Side-chain swaps in a minibinder against dihydroneopterin aldolase

The starting design is a 73-residue helical minibinder that rests two helices on dihydroneopterin aldolase from a Myxococcales bacterium.

Target sequence: MPIPRNRKGTPLKRSDRVLIRGLQLETVVGILDHERVRTQPLSLDLDLTVDFSQIEHPQDYDHIIDYAAVSKLAVNLAIEGEYLLLETMGEDLCAAIFKDFTVQHIRLVIEKPEAVADARWVGVEMERSRPE

Starting binder: GISEEEVERALEAYEKDPSPKNFVAAYLAIREAAETSPQAEGWLERLRERVEGNPILAKAFDNEERVARRRAQ

Backbone model:
């Protein structure tokens, strides 16, 4: 039975998601000389697709996504990496989340609000599914 | 695609001016060429040797290689 059902008996789509929006951090990122010596703000959005159909009890931590713990992992990794490319940061973030949490699919947006003066922000959006 | 001459130009630019920008240009050129050229491994090794003395770019190379290996699996 590949499609779980919600509380009302309707098939539960695998699009049920835990959301993190506007996760703020300050880090070294980018390819410009000034970016290598000063931190800049980034904002992360995460949509974490979870499969609730395998949770027999509400207290089953293996199937519950701790969004505070995901947020801490993401901020720490983004800061420690001192990445040149947002895409590389995003790949590592997704891989680390899949490793430590039971997540089936991730949509990630990384925003650089200061990179282009006339833009509210620029950045990357990426989606990854858990490796089989 | 990218020609082997374009990859060589990007590598030479990095070797003459080893900045983060030139590193990224060289690395991405090699990765694009890797889809069609058997020389990509040789170019990666040449770039790896040139970043060994620069902790910032060596870390960046390691980050990029970890991601590339993950995507190949």
């Amino acid at each position: 039975m590949p499609i779980p059902r919600n509380r009302k008996g309707t098939p539960l789509k695998r699009s049920d998601r835990v959301l993190i929006r506007g996760l703020q951090l300050e880090t070294v990122v980018g390819i410009l000389d000034h970016e290598r010596v000063r931190t800049q703000p980034l904002s992360l959005d995460l949509d974490l697709t979870v499969d609730f159909s395998q949770i027999e009890h509400p207290q089953d931590y293996d199937h519950i996504i701790d969004y505070a713990a995901v947020s801490k992992l993401a901020v720490n990794l983004a800061i420690e990496g001192e990445y040149l490319l947002l895409e590389t940061m995003g790949e590592d973030l997704c891989a680390a989340i899949f490793k430590d949490f039971t997540v089936q699919h991730i949509r990630l947006v990384i925003e650089k609000p200061e990179a282009v003066a006339d833009a509210r922000w620029v950045g990357v959006e990426m989606e990854r599914s858990r490796p089989e | 695609g990218i020609s082997e001459e374009e990859v060589e130009r990007a590598l030479e630019a990095y070797e003459k001016d080893p900045s983060p920008k030139n590193f990224v240009a060289a690395y991405l050129a090699i990765r694009e060429a890797a889809e069609t050229s058997p020389q990509a491994e040789g170019w990666l090794e040449r770039l790896r040797e040139r970043v060994e003395g620069n902790p910032i770019l060596a870390k960046a190379f390691d980050n990029e290689e970890r991601v590339a290996r993950r995507r190949a699996q």

All structures and effects described here come from computation, not experiment.

On the binder's helix 2, Pro20 and Lys21 lie against target Ile31, while Phe23 and Val24 cover target Leu84, with Val24 also reaching Leu85. On helix 4, Lys59 and Asn63 hydrogen-bond to the backbone of target Glu80 and Gly81 respectively, Ala60 meets target Leu84, and Glu64 hydrogen-bonds to target Thr88. Further along, binder Val67 and Arg71 engage target Glu91, and binder Arg66 and Arg70 form salt bridges with target Asp92. Each variant is made from, and compared with, the best design so far, called the parent sequence.

Variant 1. Q: What is the verdict on L57M?
A: Beneficial, by prediction. Leu57 on the binder's helix 4 only grazes target Leu84, and methionine, also hydrophobic but unbranched, makes no lasting contact here. The contacts therefore leave the gain unexplained. L57M joins the parent sequence.

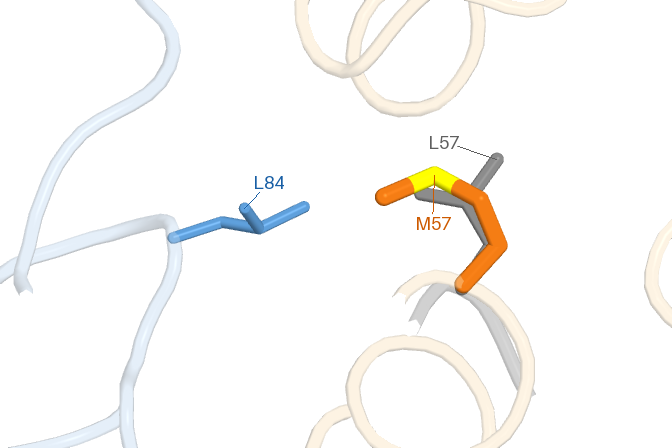
L57M near target Leu84, with the old side chain gray, the new one orange and the target's residues blue. Dashes in these pictures mark polar contacts in a single prediction; the text goes by what most predictions agree on, which may be fewer bonds.

Variant 2. Q: Do K21R and E64N together weaken or strengthen the binder's grip?
A: They greatly weaken the predicted grip, and no reliable binding arrangement emerges. In the parent, binder Lys21 leans on target Ile31 and binder Glu64 hydrogen-bonds to target Thr88. Arginine has a bulkier tip than lysine, and asparagine is shorter than glutamate, but the pair cannot show which matters. Neither is kept.

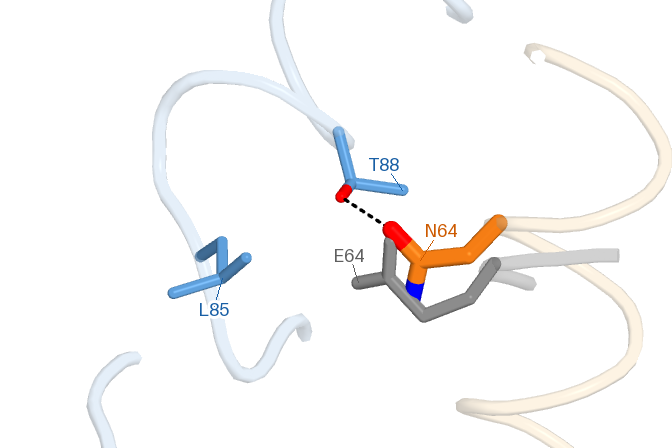
E64N with target Leu85 and Thr88.

Variant 3. Q: How does E64D affect affinity for the target?
A: Predicted affinity decreases sharply, and the binder has no convincing placement. Aspartate keeps the charge of binder Glu64, which lies against target Thr88, but is one carbon shorter. This suggests that the position needs reach and that negative charge alone is not enough. The parent stands.

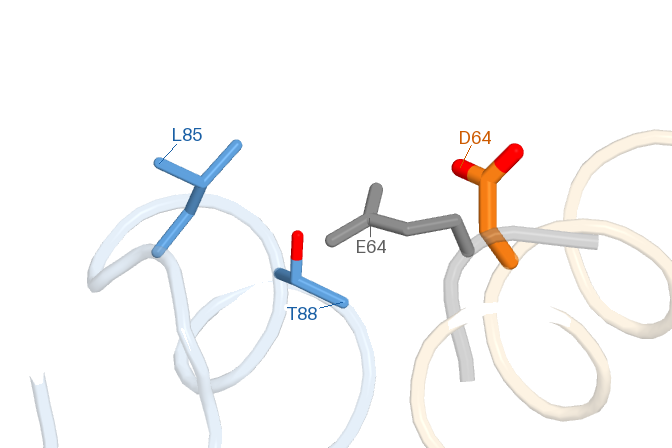
E64D laid onto the parent's pose, with target Leu85 and Thr88.

Variant 4. Q: With N63Q and E64M, does binding drop?
A: No, modelled binding climbs. Binder Gln63 retains asparagine's hydrogen bond to the backbone of target Gly81 and its contact with Tyr83. Binder Met64 gives up the hydrogen bond to target Thr88 and settles against Leu85, a natural partner for a long hydrophobic side chain. The Thr88 bond thus seems dispensable, though neither swap can be credited alone. Both enter the parent sequence.

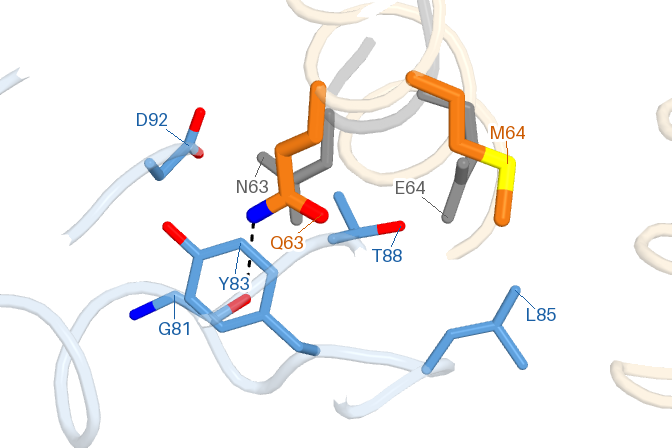
N63Q and E64M with target Gly81, Tyr83, Leu85, Thr88 and Asp92.

Variant 5. Q: Is R71A bad news for binding?
A: No, the prediction is neither good nor bad. Binder Arg71, near the end of helix 4, forms a salt bridge with target Glu91 but also sits close to the positive target Arg128. Alanine removes both attraction and repulsion, which may roughly cancel. Arg71 stays.

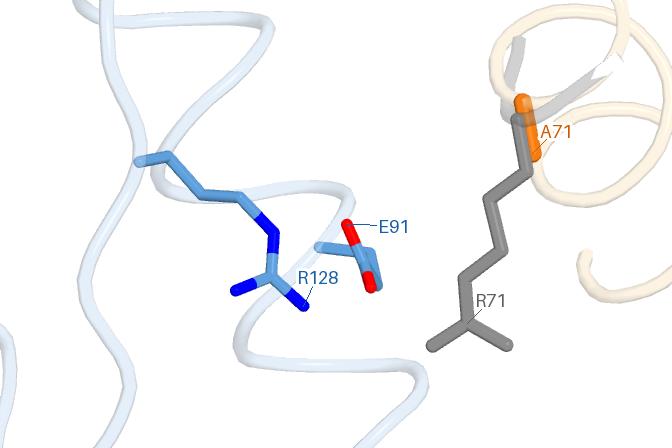
R71A with target Glu91 and Arg128.

Variant 6. Q: What is the verdict on P20E with R70N?
A: Highly detrimental in the model, which cannot place the binder with confidence. In the parent, binder Pro20 nestles against target Ile31 and Arg36, while binder Arg70 pairs with target Asp92 and touches Ala95. Glutamate brings charge to a partly hydrophobic spot, and asparagine cannot form a salt bridge. Either could be responsible, and both are dropped.

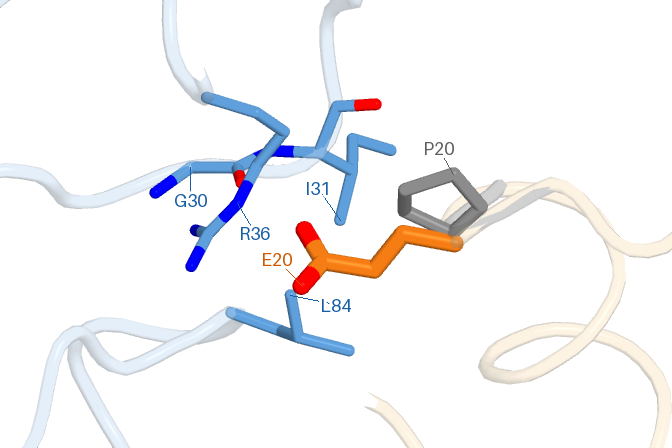
P20E laid onto the parent's pose, with target Gly30, Ile31, Arg36 and Leu84.

Variant 7. Q: Does Q63L weaken or strengthen the grip?
A: It severely weakens the computed grip, leaving no trustworthy arrangement. Leucine is close to glutamine in size but has no amide to offer the backbone of target Gly81. That hydrogen bond, made by both asparagine and glutamine, probably helps anchor helix 4. The binder keeps Gln63.

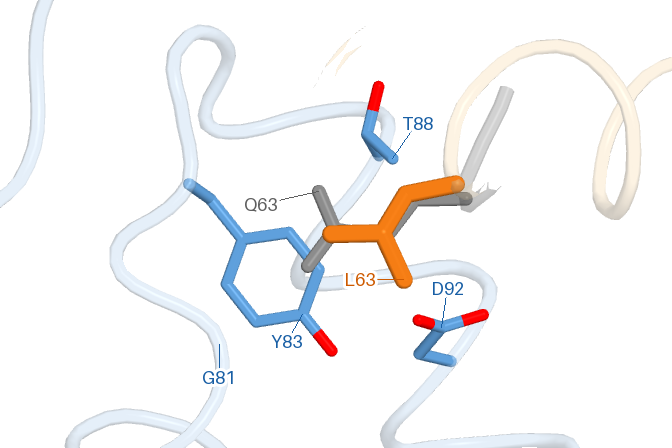
Q63L with target Gly81, Tyr83, Thr88 and Asp92.

Variant 8. Q: What do Q63Y and R66H do to affinity?
A: Expected affinity falls steeply, and the binder's position becomes uncertain. A large ring replaces the binder amide that holds target Gly81. One turn along, a shorter and mostly neutral histidine replaces the arginine paired with target Asp92. Both polar links are plausibly lost, but their shares cannot be separated. The parent is unchanged.

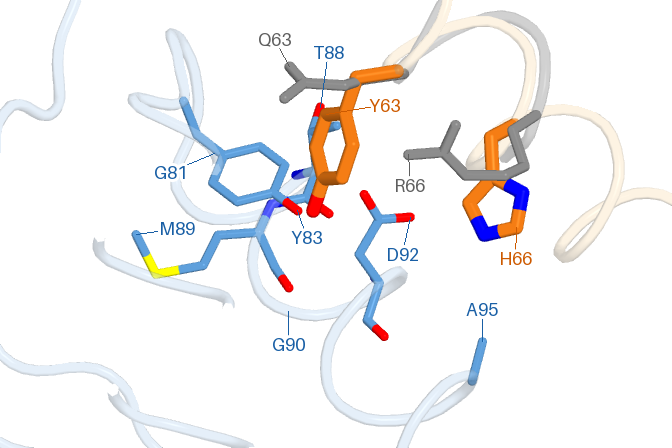
Q63Y and R66H laid onto the parent's pose, with target Gly81, Tyr83, Thr88, Met89, Gly90, Asp92 and Ala95.

Variant 9. Q: Does binding drop with F23M?
A: Yes, predicted binding drops. Phe23 on the binder's helix 2 presses against target Leu84, whereas methionine only brushes it. Binder Pro20 also loses touch with target Arg36. The broad, rigid ring seems to fill this space better than a flexible chain, so Phe23 remains.

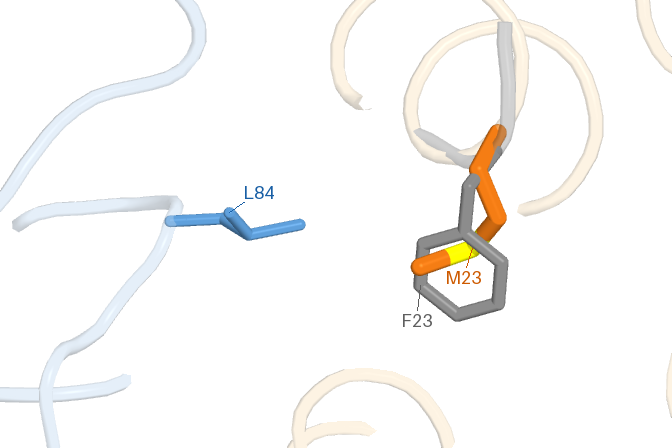
F23M with target Leu84.

Variant 10. Q: Is V67F bad news for the binder?
A: Yes, the prediction is very bad, with no dependable placement. Binder Val67 sits against target Glu91, where helix 4 crosses a target helix. A phenyl ring probably needs more room than that crossing allows. The swap is discarded.

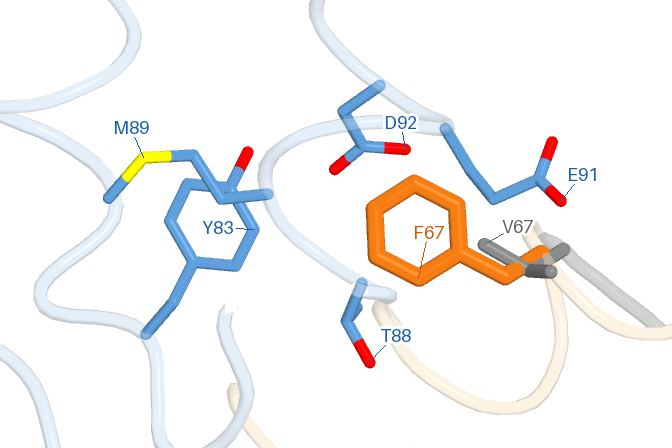
V67F laid onto the parent's pose, with target Tyr83, Thr88, Met89, Glu91 and Asp92.

Variant 11. Q: What is the verdict on V24N with V67I?
A: Strongly detrimental by prediction, and no credible complex forms. Binder Val24 covers target Leu84 and Leu85, hydrophobic neighbors that offer asparagine little to bond with. Isoleucine at binder position 67 adds a carbon beside target Glu91. Either change could do harm, and both valines stay.

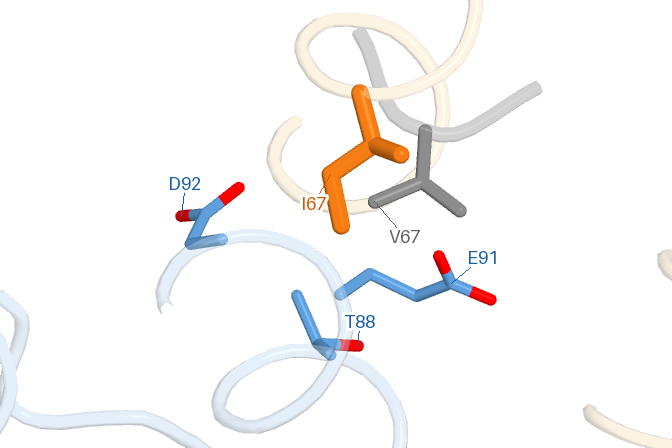
V67I with target Thr88, Glu91 and Asp92.

Variant 12. Q: Does Q63Y alone weaken or strengthen the grip?
A: It weakens the modelled grip greatly. Binder Tyr63 leaves target Gly81 and Tyr83 for Glu87, Thr88 and Glu91, and the whole binder shifts. Binder Ile56 gains contact with target Leu84, and binder Lys59 with target Tyr83 and Thr88. On helix 2, however, Lys21 loses target Ile31, and Phe23 and Val24 lose target Leu84. The ring apparently cannot fit the amide's site, and it is not adopted.

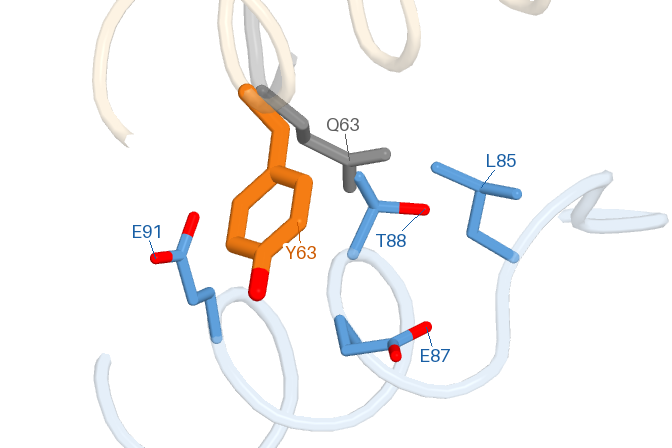
Q63Y with the old binder laid onto the new pose, showing target Leu85, Glu87, Thr88 and Glu91.

Variant 13. Q: What is the effect of I56D on affinity?
A: Predicted affinity increases. Ile56, early in the binder's helix 4, scarcely reaches target Arg36, while aspartate forms a salt bridge with it. Binder Lys59 also gains a salt bridge with target Glu82. These pairs seem to outweigh the repulsion between the new aspartate and that same glutamate. I56D enters the parent sequence.

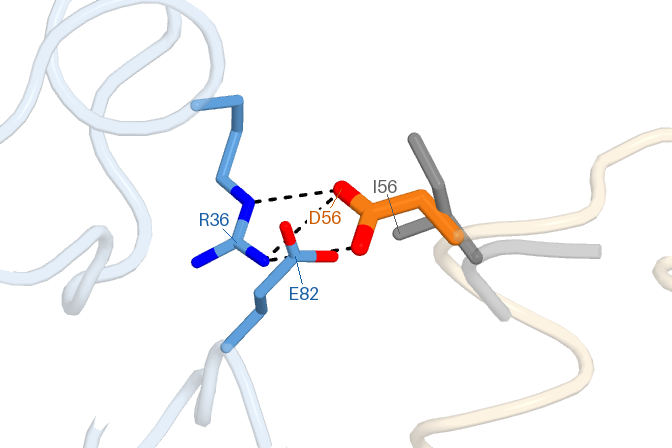
I56D with target Arg36 and Glu82.

Variant 14. Q: With K21E and E32A, does binding drop?
A: No, computed binding holds steady. Binder Glu21 rests on target Ile31 as lysine does, presumably through the carbon portion of its side chain. Binder position 32, also on helix 2, has no stable target contact before or after. Neither swap is carried forward.

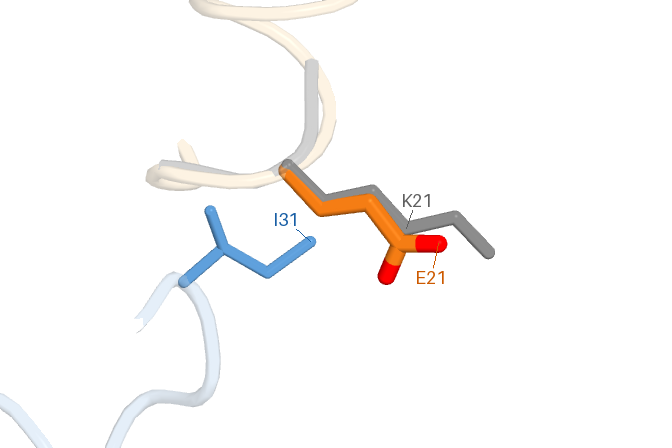
K21E with target Ile31.

Variant 15. Q: Are Q63F and R70M bad news for binding?
A: Yes, the predicted loss is large. The binder docks differently, with its Phe63 against target Ile31 instead of Gly81 and Tyr83. Binder Met70 makes no lasting contact, whereas arginine holds target Asp92 and Ala95. The result fits a need for an amide at position 63, though the lost salt bridge may contribute. The parent stands.

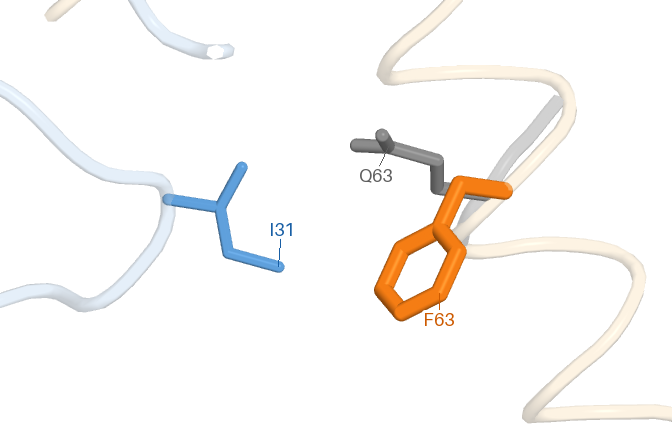
Q63F with the old binder laid onto the new pose, showing target Ile31.

Variant 16. Q: What is the verdict on K21E alone?
A: Neutral, by prediction. Binder position 21 keeps its contact with target Ile31 despite the reversed charge, as might be expected beside an uncharged partner. Lys21 stays.

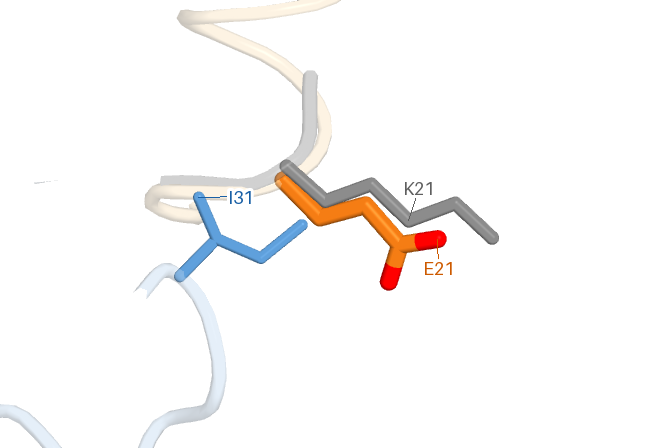
K21E beside target Ile31.

Variant 17. Q: Do K21E and N54D weaken or strengthen the grip?
A: Neither, the modelled grip is essentially unchanged. Binder Glu21 again touches target Ile31. Position 54 lies in a binder loop and has no regular target contact as asparagine or aspartate, so its added charge seems to matter little. Neither swap is kept.

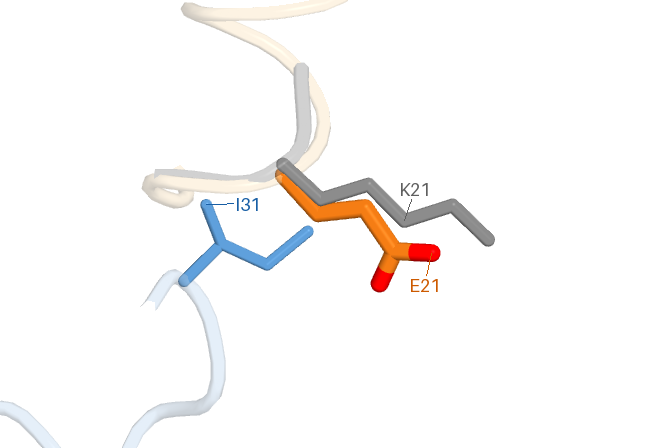
K21E shown with target Ile31.

Variant 18. Q: How do K59R and R70Q affect affinity?
A: Predicted affinity decreases. Binder Arg59 keeps the salt bridge to target Glu82 but loses lysine's hydrogen bond to the Glu80 backbone and its contact with Gly81. It also comes near the like charge of target Arg36. Binder Gln70 forfeits the salt bridge to target Asp92 and only skims Ala95. Both changes look costly, but their effects are entangled, and both are dropped.

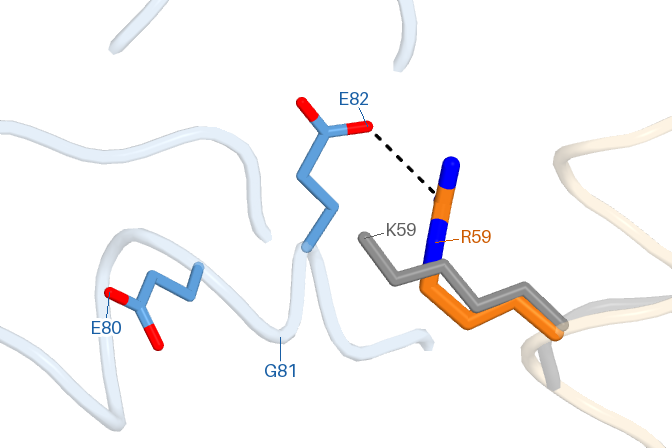
K59R with target Glu80, Gly81 and Glu82.

Variant 19. Q: With D56Y and K59L, does binding drop?
A: Yes, predicted binding drops a long way, and no reliable placement remains. Tyrosine cannot reproduce the salt bridge from binder Asp56 to target Arg36. Leucine can replace neither the salt bridge from binder Lys59 to target Glu82 nor its hydrogen bond to the Glu80 backbone. Stripping both charges from this patch is the likely cause, and the parent is retained.

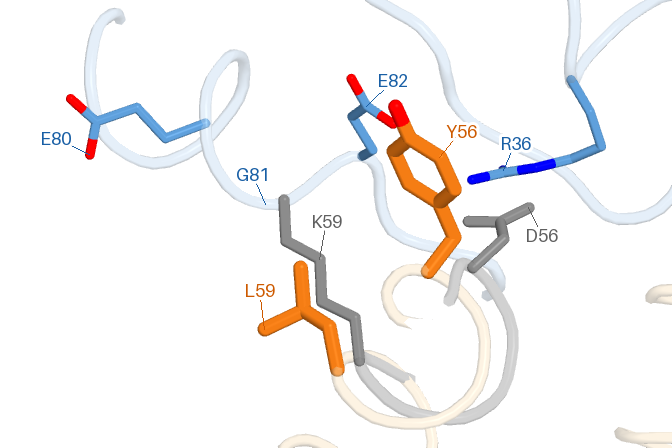
D56Y and K59L with target Arg36, Glu80, Gly81 and Glu82.

The best design overall is variant 13, which carries I56D, L57M, N63Q and E64M. It is predicted to bind far better than the starting design, with a confidently modelled interface in which binder Met57 now rests on target Leu84.

Final binder: GISEEEVERALEAYEKDPSPKNFVAAYLAIREAAETSPQAEGWLERLRERVEGNPDMAKAFDQMERVARRRAQ

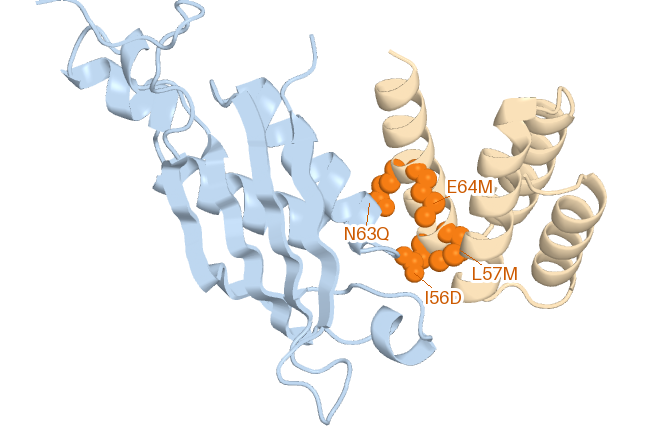
The whole final complex, with the target pale blue, the binder pale orange and the side chains that differ from the start as orange spheres.

For this target, the predictions favor hydrophobic cover over Leu84 and Leu85, supplied by binder Phe23, Val24, Met57, Ala60 and Met64, with Pro20 against target Ile31. They prefer the aromatic ring to methionine at binder position 23, a long side chain at 64 and compact valine at 67. Position 63 fares best with an amide that can hydrogen-bond to the backbone of target Gly81.

Around this core, the predictions favor complementary charges: binder Asp56 facing target Arg36, binder Lys59 reaching target Glu82 and the Glu80 backbone, and binder Arg66 and Arg70 facing target Asp92. The case for Pro20, Val24, Lys59, Arg66 and Arg70 is less firm, since each is swapped only alongside another residue. Binder positions 21, 32, 54 and 71 tolerate glutamate, alanine, aspartate and alanine respectively. The predictions argue against leucine or an aromatic ring at 63, aspartate at 64, phenylalanine at 67, and removing the charges at 56 and 59 together.